Shaping a minibinder against a bacterial adenine methyltransferase

Target sequence: MSGMFGDARVHPKHKSVEWYTPAWIFAALGLTFDMDPCSPHDMESMVPAAIKYTVFDDGLKRHWAGRVWLNPPYGPDTGVWVKRMAEHRCGIALVFSRTDASWFQAAMRSADAVCFLAGRVEFIPGHENKHKKSRCGAGTALFSWGFDCVQGLRKLGDRGVFLEMPKGRA

Starting binder: GKEEKRKKAFKKLQEALQEALKTYWENGDKGDSDDAWFKIFQFAVDFFQDDFPDDDDDDDDDDDEEFVEELEEIVEMIEEFVKGN

Backbone model:
């Protein structure tokens, strides 16, 4: 359930593959976070967040405070999570580059910046499902809200294409 | 070297996309032309994220040169789109 590459469909008896954000992304951003409301539960995430909620905590309904790291589940709820982040306005969301999706386009209009990471990011599989295909064939984008988070995306440098959203358009 | 050429093409792409986005913002809501702007982003992003040369060291320099040439063609396409607006 956790992460954008986790099993997007409910599978009651099947061991789901949770995909974990590789540590180099957090190192490159140079930021720590106050909370991760959608943290994977299978093993400890490398996200540098003080508070981590998992699927058992219903993080979407919790109070969000401070700088939020969001790696939402892939599927029909992705947009709901991203909209919540846009309302919070302080953090970074890591999502698939679904430039044709309405929630993605809404995020581009809401965020202060976006970075489209070069190539395909190799996410870390969870404990189970090593036989699942590792080719999650979508590119990765990071949205930022808030000055420090924008500067974090800028630090990615030539690892992606960084775009600042122009001011003055809602 | 070839890495330097790739980095320059990256920078040109970033600058072109940034200018396209700015032009879109400055033109406002002219008849809901979102489809045209997001198609340009979709094409560039899909190439940049799907066709990026692997970081294998099999000395496939032709792939890097082709990538840079295609990237520069995408930059030209974006620049023409911006001039048309």
């Amino acid at each position: 359930m956790s992460g954008m590459f986790g099993d997007a469909r409910v599978h009651p008896k099947h061991k789901s593959v949770e995909w974990y954000t590789p540590a180099w992304i957090f190192a490159a951003l140079g930021l720590t976070f106050d909370m991760d409301p959608c943290s994977p539960h299978d093993m400890e995430s490398m996200v540098p967040a003080a508070i981590k909620y998992t699927v058992f905590d219903d993080g979407l309904k919790r109070h969000w405070a401070g700088r939020v790291w969001l790696n939402p589940p892939y599927g029909p709820d992705t947009g709901v999570w991203v909209k919540r982040m846009a309302e919070h306005r302080c953090g970074i969301a890591l999502v698939f580059s679904r430039t044709d999706a309405s929630w993605f386009q809404a995020a581009m209009r809401s965020a202060d910046a976006v970075c489209f990471l070069a190539g395909r990011v190799e996410f870390i599989p969870g404990h189970e499902n090593k036989h699942k295909k590792s080719r999650c064939g979508a590119g990765t984008a990071l949205f930022s809200w808030g000055f420090d988070c924008v500067q974090g995306l800028r630090k990615l440098g030539d690892r992606g294409v960084f775009l600042e959203m122009p001011k003055g358009r809602a | 070297g070839k890495e330097e050429k790739r980095k320059k093409a990256f920078k040109k792409l970033q600058e072109a996309l940034q200018e396209a986005l700015k032009t879109y913002w400055e033109n406002g809501d002219k008849g809901d032309s979102d489809d045209a702007w997001f198609k340009i982003f979709q094409f560039a992003v899909d190439f940049f994220q799907d066709d990026f040369p692997d970081d294998d060291d099999d000395d496939d320099d032709d792939d890097d040169e082709e990538f840079v040439e295609e990237l520069e063609e995408i930059v030209e396409m974006i620049e023409e789109f911006v001039k048309g607006n």

The site on the methyltransferase centres on strand residues F116, L117 and V161 to E164, flanked by loops and by helical Q105, M108 and R109. The binder's first helix lies along V161 to P166, and its second reaches from Q105 to G119. Below, residues numbered up to 85 are the binder's, and higher numbers are the target's.

All structures and effects on binding are computed from predicted models of the interface, not measured. Each trial is compared with the working design, which is replaced only when a variant ranks better.

Problem 1. Q14 touches V161 and F162, W25 lies against R109, M165, P166 and R169, Q49 hydrogen-bonds to S97 and the L117 and T140 backbones, and F52 covers A118 and G119. What does Q14L/W25Y/Q49S/F52Y do?

Solution. The variant ranks far worse, with no reliable placement on the target. Disturbing both helices may remove too much support, but no single substitution can be blamed.

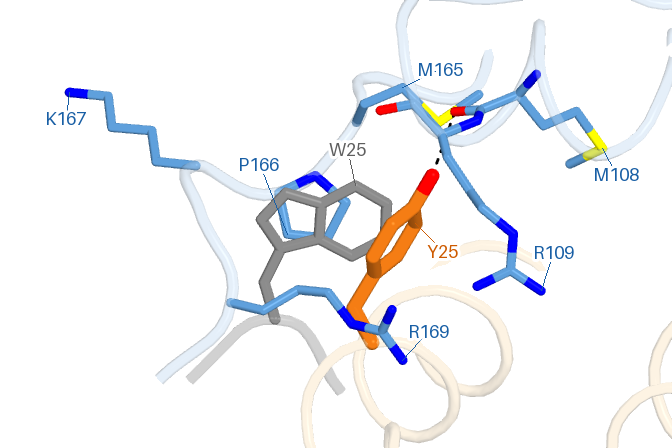
W25Y near target R109, M165 and P166, with the old side chain gray, the new one orange and target residues blue. The close-ups each come from a single predicted structure, whose polar contacts are dashed; a bond that most other predictions lack is treated as absent in the text.

Problem 2. K7 grazes D158, L21 rests on M165 and P166, Y24 hydrogen-bonds to R109 and R169, and D29 forms a salt bridge with R169. How does K7L/L21Y/Y24R/D29E fare?

Solution. It is a poorer predicted binder. Y21 adds contact with M108, but L7 and E29 find no lasting partner, and R24 sits beside R109. Repulsion between the arginines and the lost salt bridge are plausible costs.

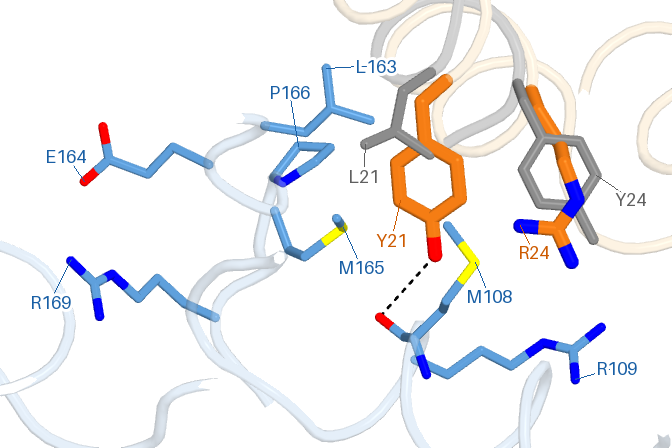
L21Y and Y24R near target M108, R109, M165 and P166.

Problem 3. W37 has no steady target contact, while F48 meets F116, A118 and V161 and bonds backbone to backbone with G119. What follows from W37F/F48I?

Solution. The pair is predicted to strengthen binding and enters the working design. F37 stays clear of the target, I48 keeps V161 and the backbone bond, and F41 now reaches T99, M108 and F116. Smaller side chains may let the second helix settle differently, though neither substitution is tested alone.

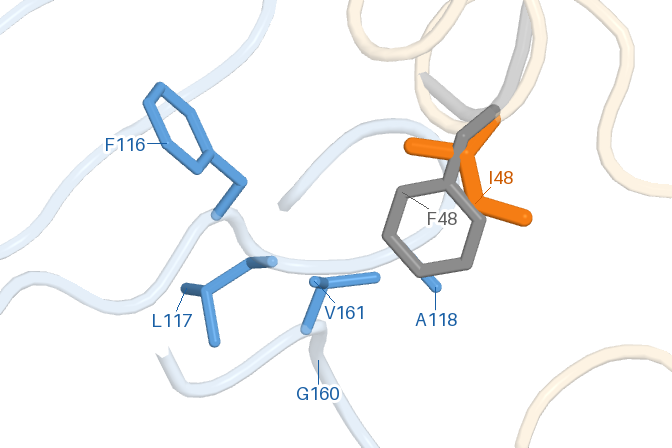
F48I beside target F116, A118 and V161.

Problem 4. K30 lacks a steady partner, D34 pairs with R109, F38 touches Q105 and M108, and F41 contacts T99, M108, F116 and L163. What is the effect of K30F/D34R/F38M/F41D?

Solution. Binding is predicted to weaken. F30 only brushes R109, M38 meets T99 and Q105, and D41 retains just F116. R34 hydrogen-bonds to Q105 but brings positive charge near R109. That repulsion, and a carboxylate on a greasy patch, probably both hurt.

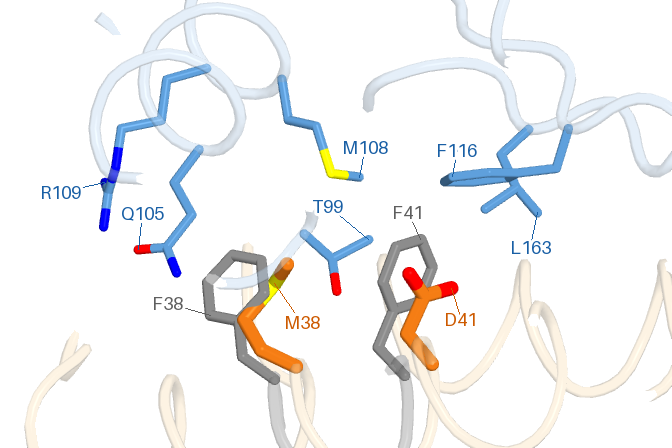
F41D and F38M near target T99, Q105, M108 and F116.

Problem 5. Y24 hydrogen-bonds to R109. How does Y24W compare?

Solution. It ranks about the same. W24 gives up the bond and lies against M108 and R109, so the broader ring seems to repay the loss of the hydroxyl.

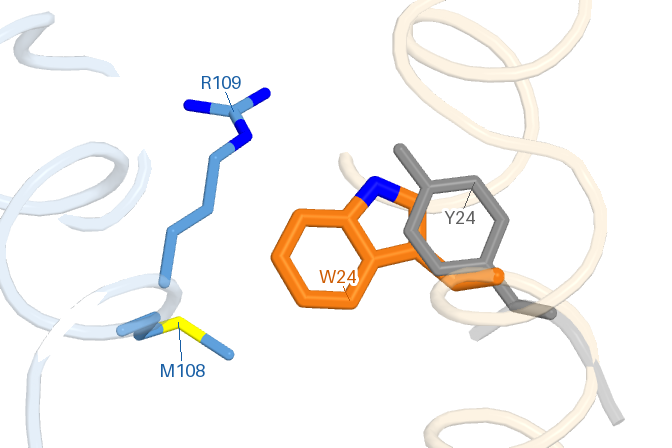
Y24W beside target M108 and R109.

Problem 6. Q14 touches V161 and F162 and hydrogen-bonds to the F162 backbone. What happens with Q14T?

Solution. Predicted binding is essentially unchanged. The shorter threonine only skims V161, F162 and L163, which suggests that the glutamine's bond contributes little.

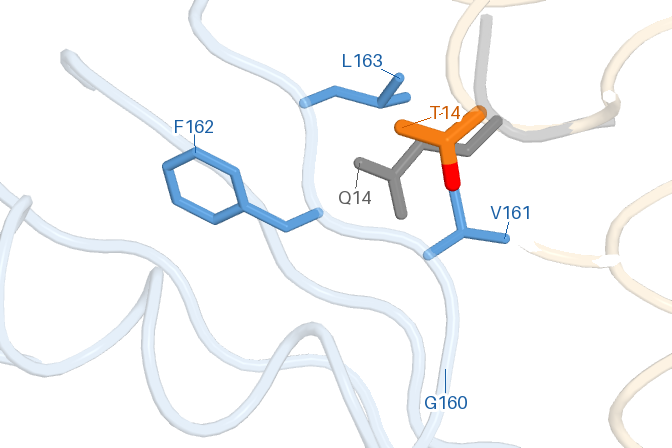
Q14T near target V161, F162 and L163.

Problem 7. F41, on the second helix, contacts T99, M108, F116 and L163. What does F41I do?

Solution. This variant is predicted to bind more tightly and becomes the working design. I41 keeps only T99, while W25 gains contact with M165. The contacts do not readily explain the gain; perhaps an aliphatic side chain fits more comfortably than a rigid ring.

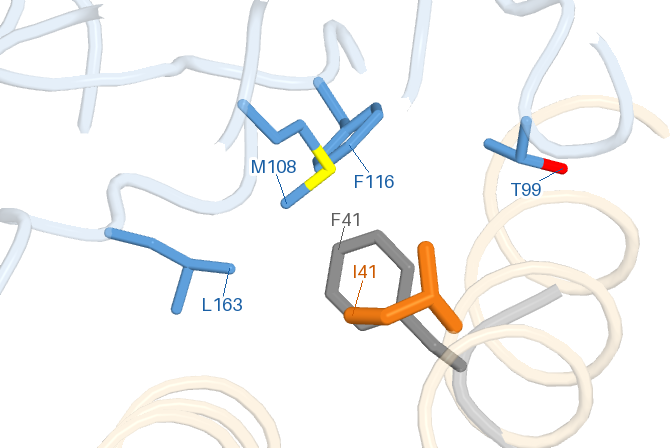
F41I near target T99, M108, F116 and L163.

Problem 8. L17 rests on L163, F38 on Q105 and I48 on V161. Q49 hydrogen-bonds to S97 and the backbones of L117, R120 and T140. How does L17E/F38L/I48F/Q49M fare?

Solution. It is a far poorer predicted binder, and its position on the target is uncertain. Placing charge against L163 and removing the polar group at 49 are both suspects, but their effects cannot be separated from the rest.

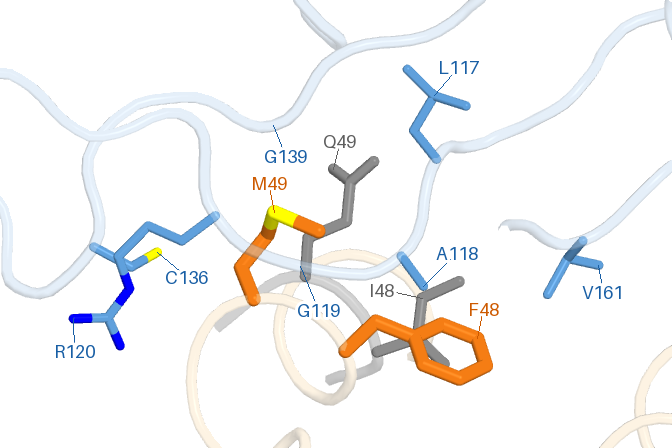
Q49M and I48F near target L117, G119, G139 and V161.

Problem 9. W25 spreads across R109, M165, P166, R169 and A170, and Q49 bonds to S97 and the nearby backbone. What comes of W25F/Q49E?

Solution. The ranking hardly moves. F25 keeps R109, M165 and P166 and adds K167, while E49 bonds to the G119 and G139 backbones. A smaller aromatic ring apparently covers the important surface, and glutamate finds alternative partners.

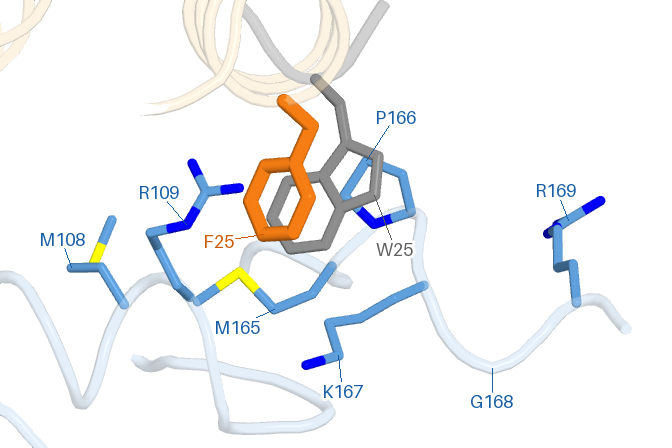
W25F near target R109, M165, P166 and K167.

Problem 10. L21 sits on M165 and P166, F38 on Q105, and F52 on A118 and G119, while Q49 bonds to S97 and the backbone. What does L21F/F38M/Q49E/F52Y do?

Solution. It is predicted to impair binding severely. M38, E49 and Y52 keep much of the old contact, but F21 shifts to E164 and M165, L17 leaves L163, and Q14 loses its bond to F162. The ring at 21 may displace the first helix, although this trial does not isolate it.

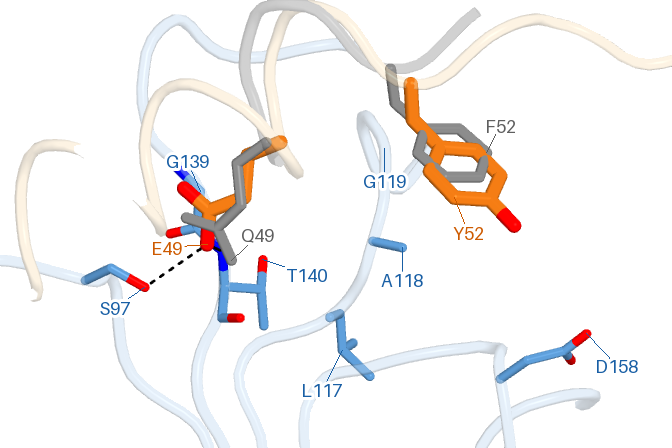
Q49E and F52Y near target S97, A118, G119 and G139.

Problem 11. L17 lies against L163 in the target's strand. What is the effect of L17Y?

Solution. The design ranks far worse. Y17 touches both V161 and L163, yet Q14 loses its bond to F162. Since that bond appears dispensable in trial 6, the likelier cause is a bulky, polar-tipped ring crowding a space suited to leucine.

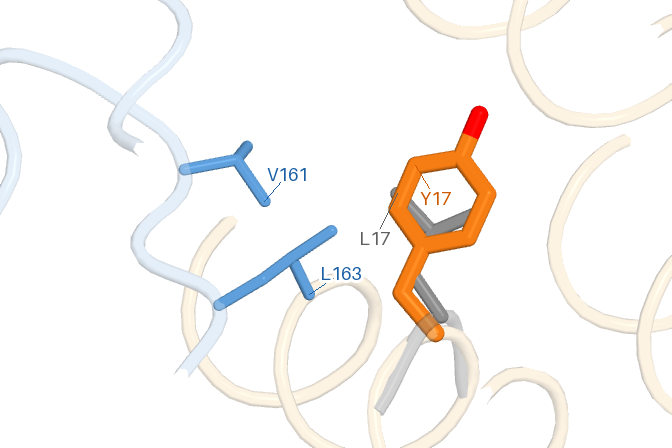
L17Y beside target V161 and L163.

Problem 12. Y24 hydrogen-bonds to R109, and Q49 to S97 and the L117, R120 and T140 backbones. How does Y24W/Q49E compare?

Solution. Predicted binding stays about level. W24 lies against M108 and R109, E49 forms a salt bridge with R120, and D29 forms one with R109. As Y24W alone is neutral on an earlier design, the glutamate seems to exchange one useful set of bonds for another.

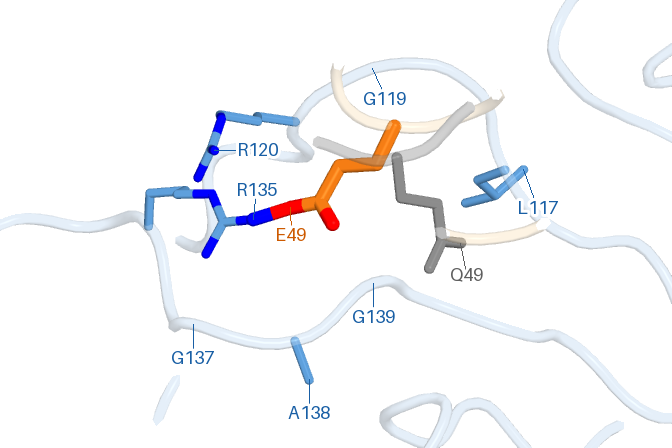
Q49E near target G119, R120 and G139.

Problem 13. Q49 bonds to S97 and the backbone and touches G139, while E80, in the third helix, has no steady target contact. What follows from Q49E/E80G?

Solution. The pair is predicted to weaken binding. E49 retains G139 and bonds to its backbone, and G80 stays away from the target. Because Q49E is tolerated in trials 9 and 12, glycine may be destabilizing the helix, but the lost bonds at 49 could also matter.

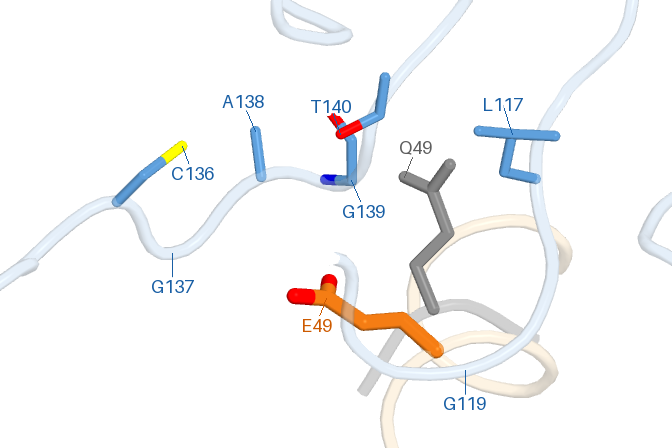
Q49E near target L117, G139 and T140.

Problem 14. Y24 bonds to R109, I41 touches T99, V45 touches T99 and F116, and Q49 bonds to S97 and the backbone. What does Y24W/I41L/V45N/Q49E do?

Solution. The result is a better predicted binder, and all four substitutions join the working design. W24 covers M108 and R109, L41 spans T99, M108 and F116, N45 bonds to S97 while touching F116, and E49 bonds to the G119 and G139 backbones. Y24W/Q49E is neutral in trial 12, which points to positions 41 and 45, alone or in combination with the others.

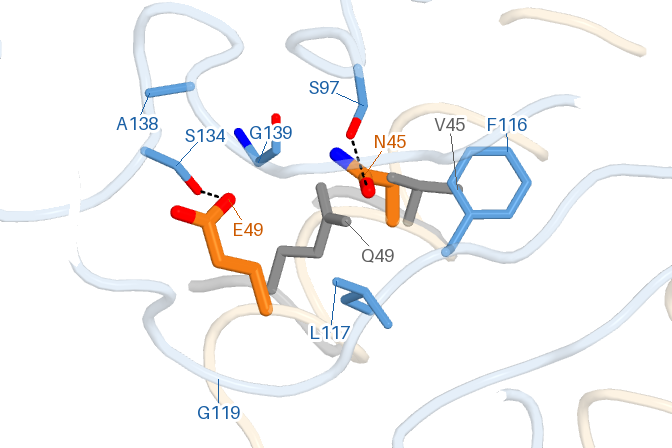
Q49E and V45N near target S97, F116, G119 and G139.

Problem 15. N45 bonds to S97 and touches F116, and E49 bonds to the G119 and G139 backbones. How does N45F/E49K fare?

Solution. It ranks worse. F45 keeps F116 but loses S97, while K49 lies along G137 to G139, bonds to the G137 backbone and approaches R120. Repulsion from that arginine is a likely cost, and the bulk at 45 may add to it.

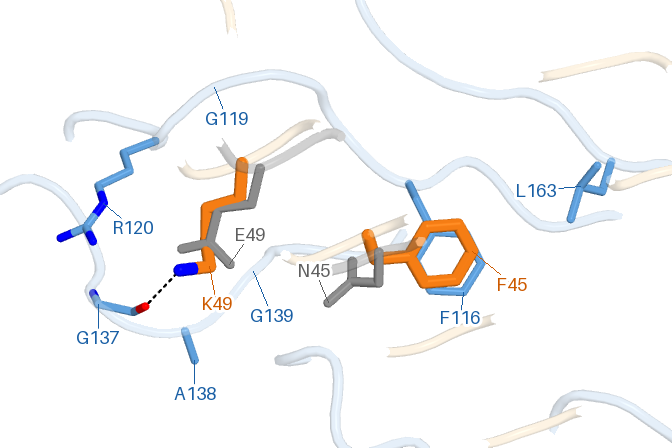
E49K and N45F near target F116, R120, G137 and G139.

Problem 16. Q42 grazes T99, and N45 contacts S97 and F116. What happens with Q42A/N45V?

Solution. There is no appreciable change in predicted binding. A42 still grazes T99, V45 keeps F116, and E49 takes over the bond to S97. Asparagine thus seems optional, hinting that L41 matters more in trial 14.

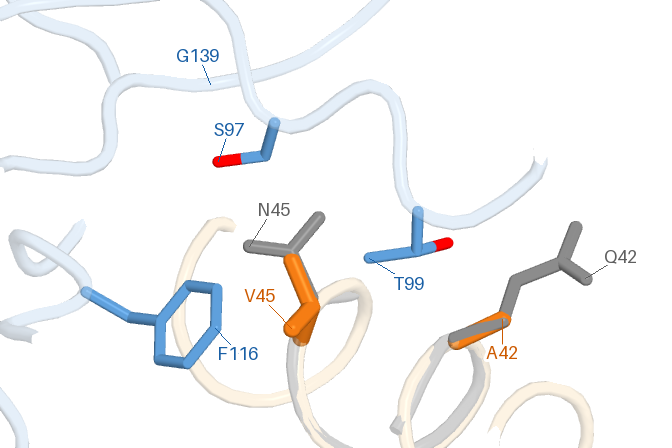
N45V and Q42A near target S97, T99 and F116.

Problem 17. In the current working design, Q14 touches V161 and bonds to the F162 backbone. What does Q14T do here?

Solution. The two designs rank about equally. T14 keeps V161 without the bond, again suggesting that this position tolerates a shorter polar residue.

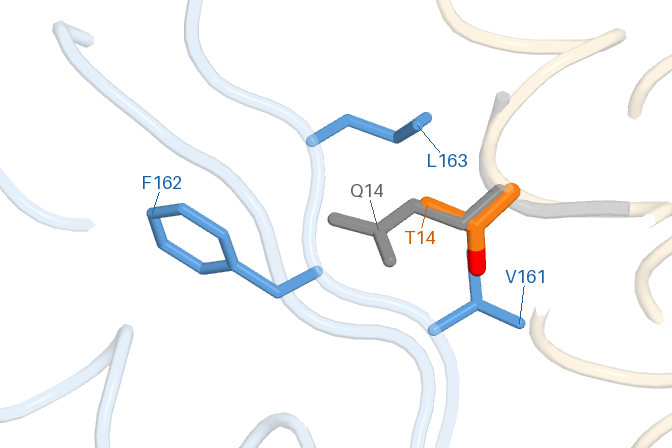
Q14T beside target V161, F162 and L163.

The best design overall comes from trial 14 and carries Y24W/W37F/F41L/V45N/F48I/Q49E. It ranks far better than the start, and its interface is predicted with confidence.

Final binder: GKEEKRKKAFKKLQEALQEALKTWWENGDKGDSDDAFFKILQFANDFIEDDFPDDDDDDDDDDDEEFVEELEEIVEMIEEFVKGN

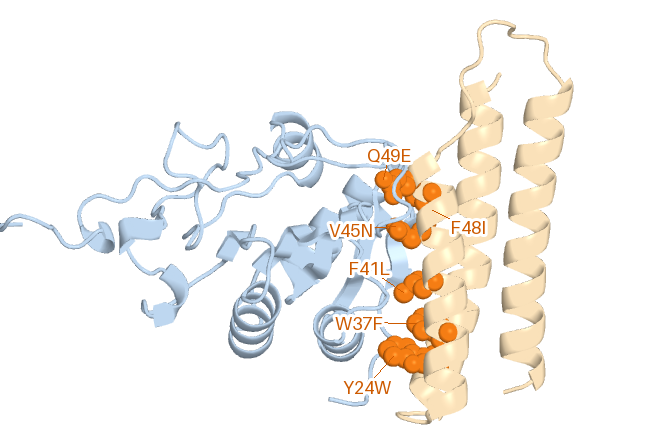
The final complex, with the target pale blue, the binder pale orange and side chains that differ from the start as orange spheres.

Against this target, the predictions favor well-fitted hydrophobic side chains on both helices. On the first, they favor leucine at 17 against L163 and at 21 against M165 and P166, with aromatics at 24 and 25 around R109. F10 and Q18 also contact the target, but are untested. On the second, they favor leucine or isoleucine at 41 near T99, and isoleucine at 48 against V161, introduced together with F37. F38 covers Q105 and M108.

At the polar edges, the predictions favor aspartates at 29 and 34 near R109, and glutamine or glutamate at 49 beside G119 and G139. Position 45 accepts valine or asparagine, and 14 accepts glutamine or threonine. The clearest thing to avoid is tyrosine at 17. Combined substitutions also argue against rings at 21, acids at 17 or 41, positive charge facing R109 or R120, and glycine in the third helix.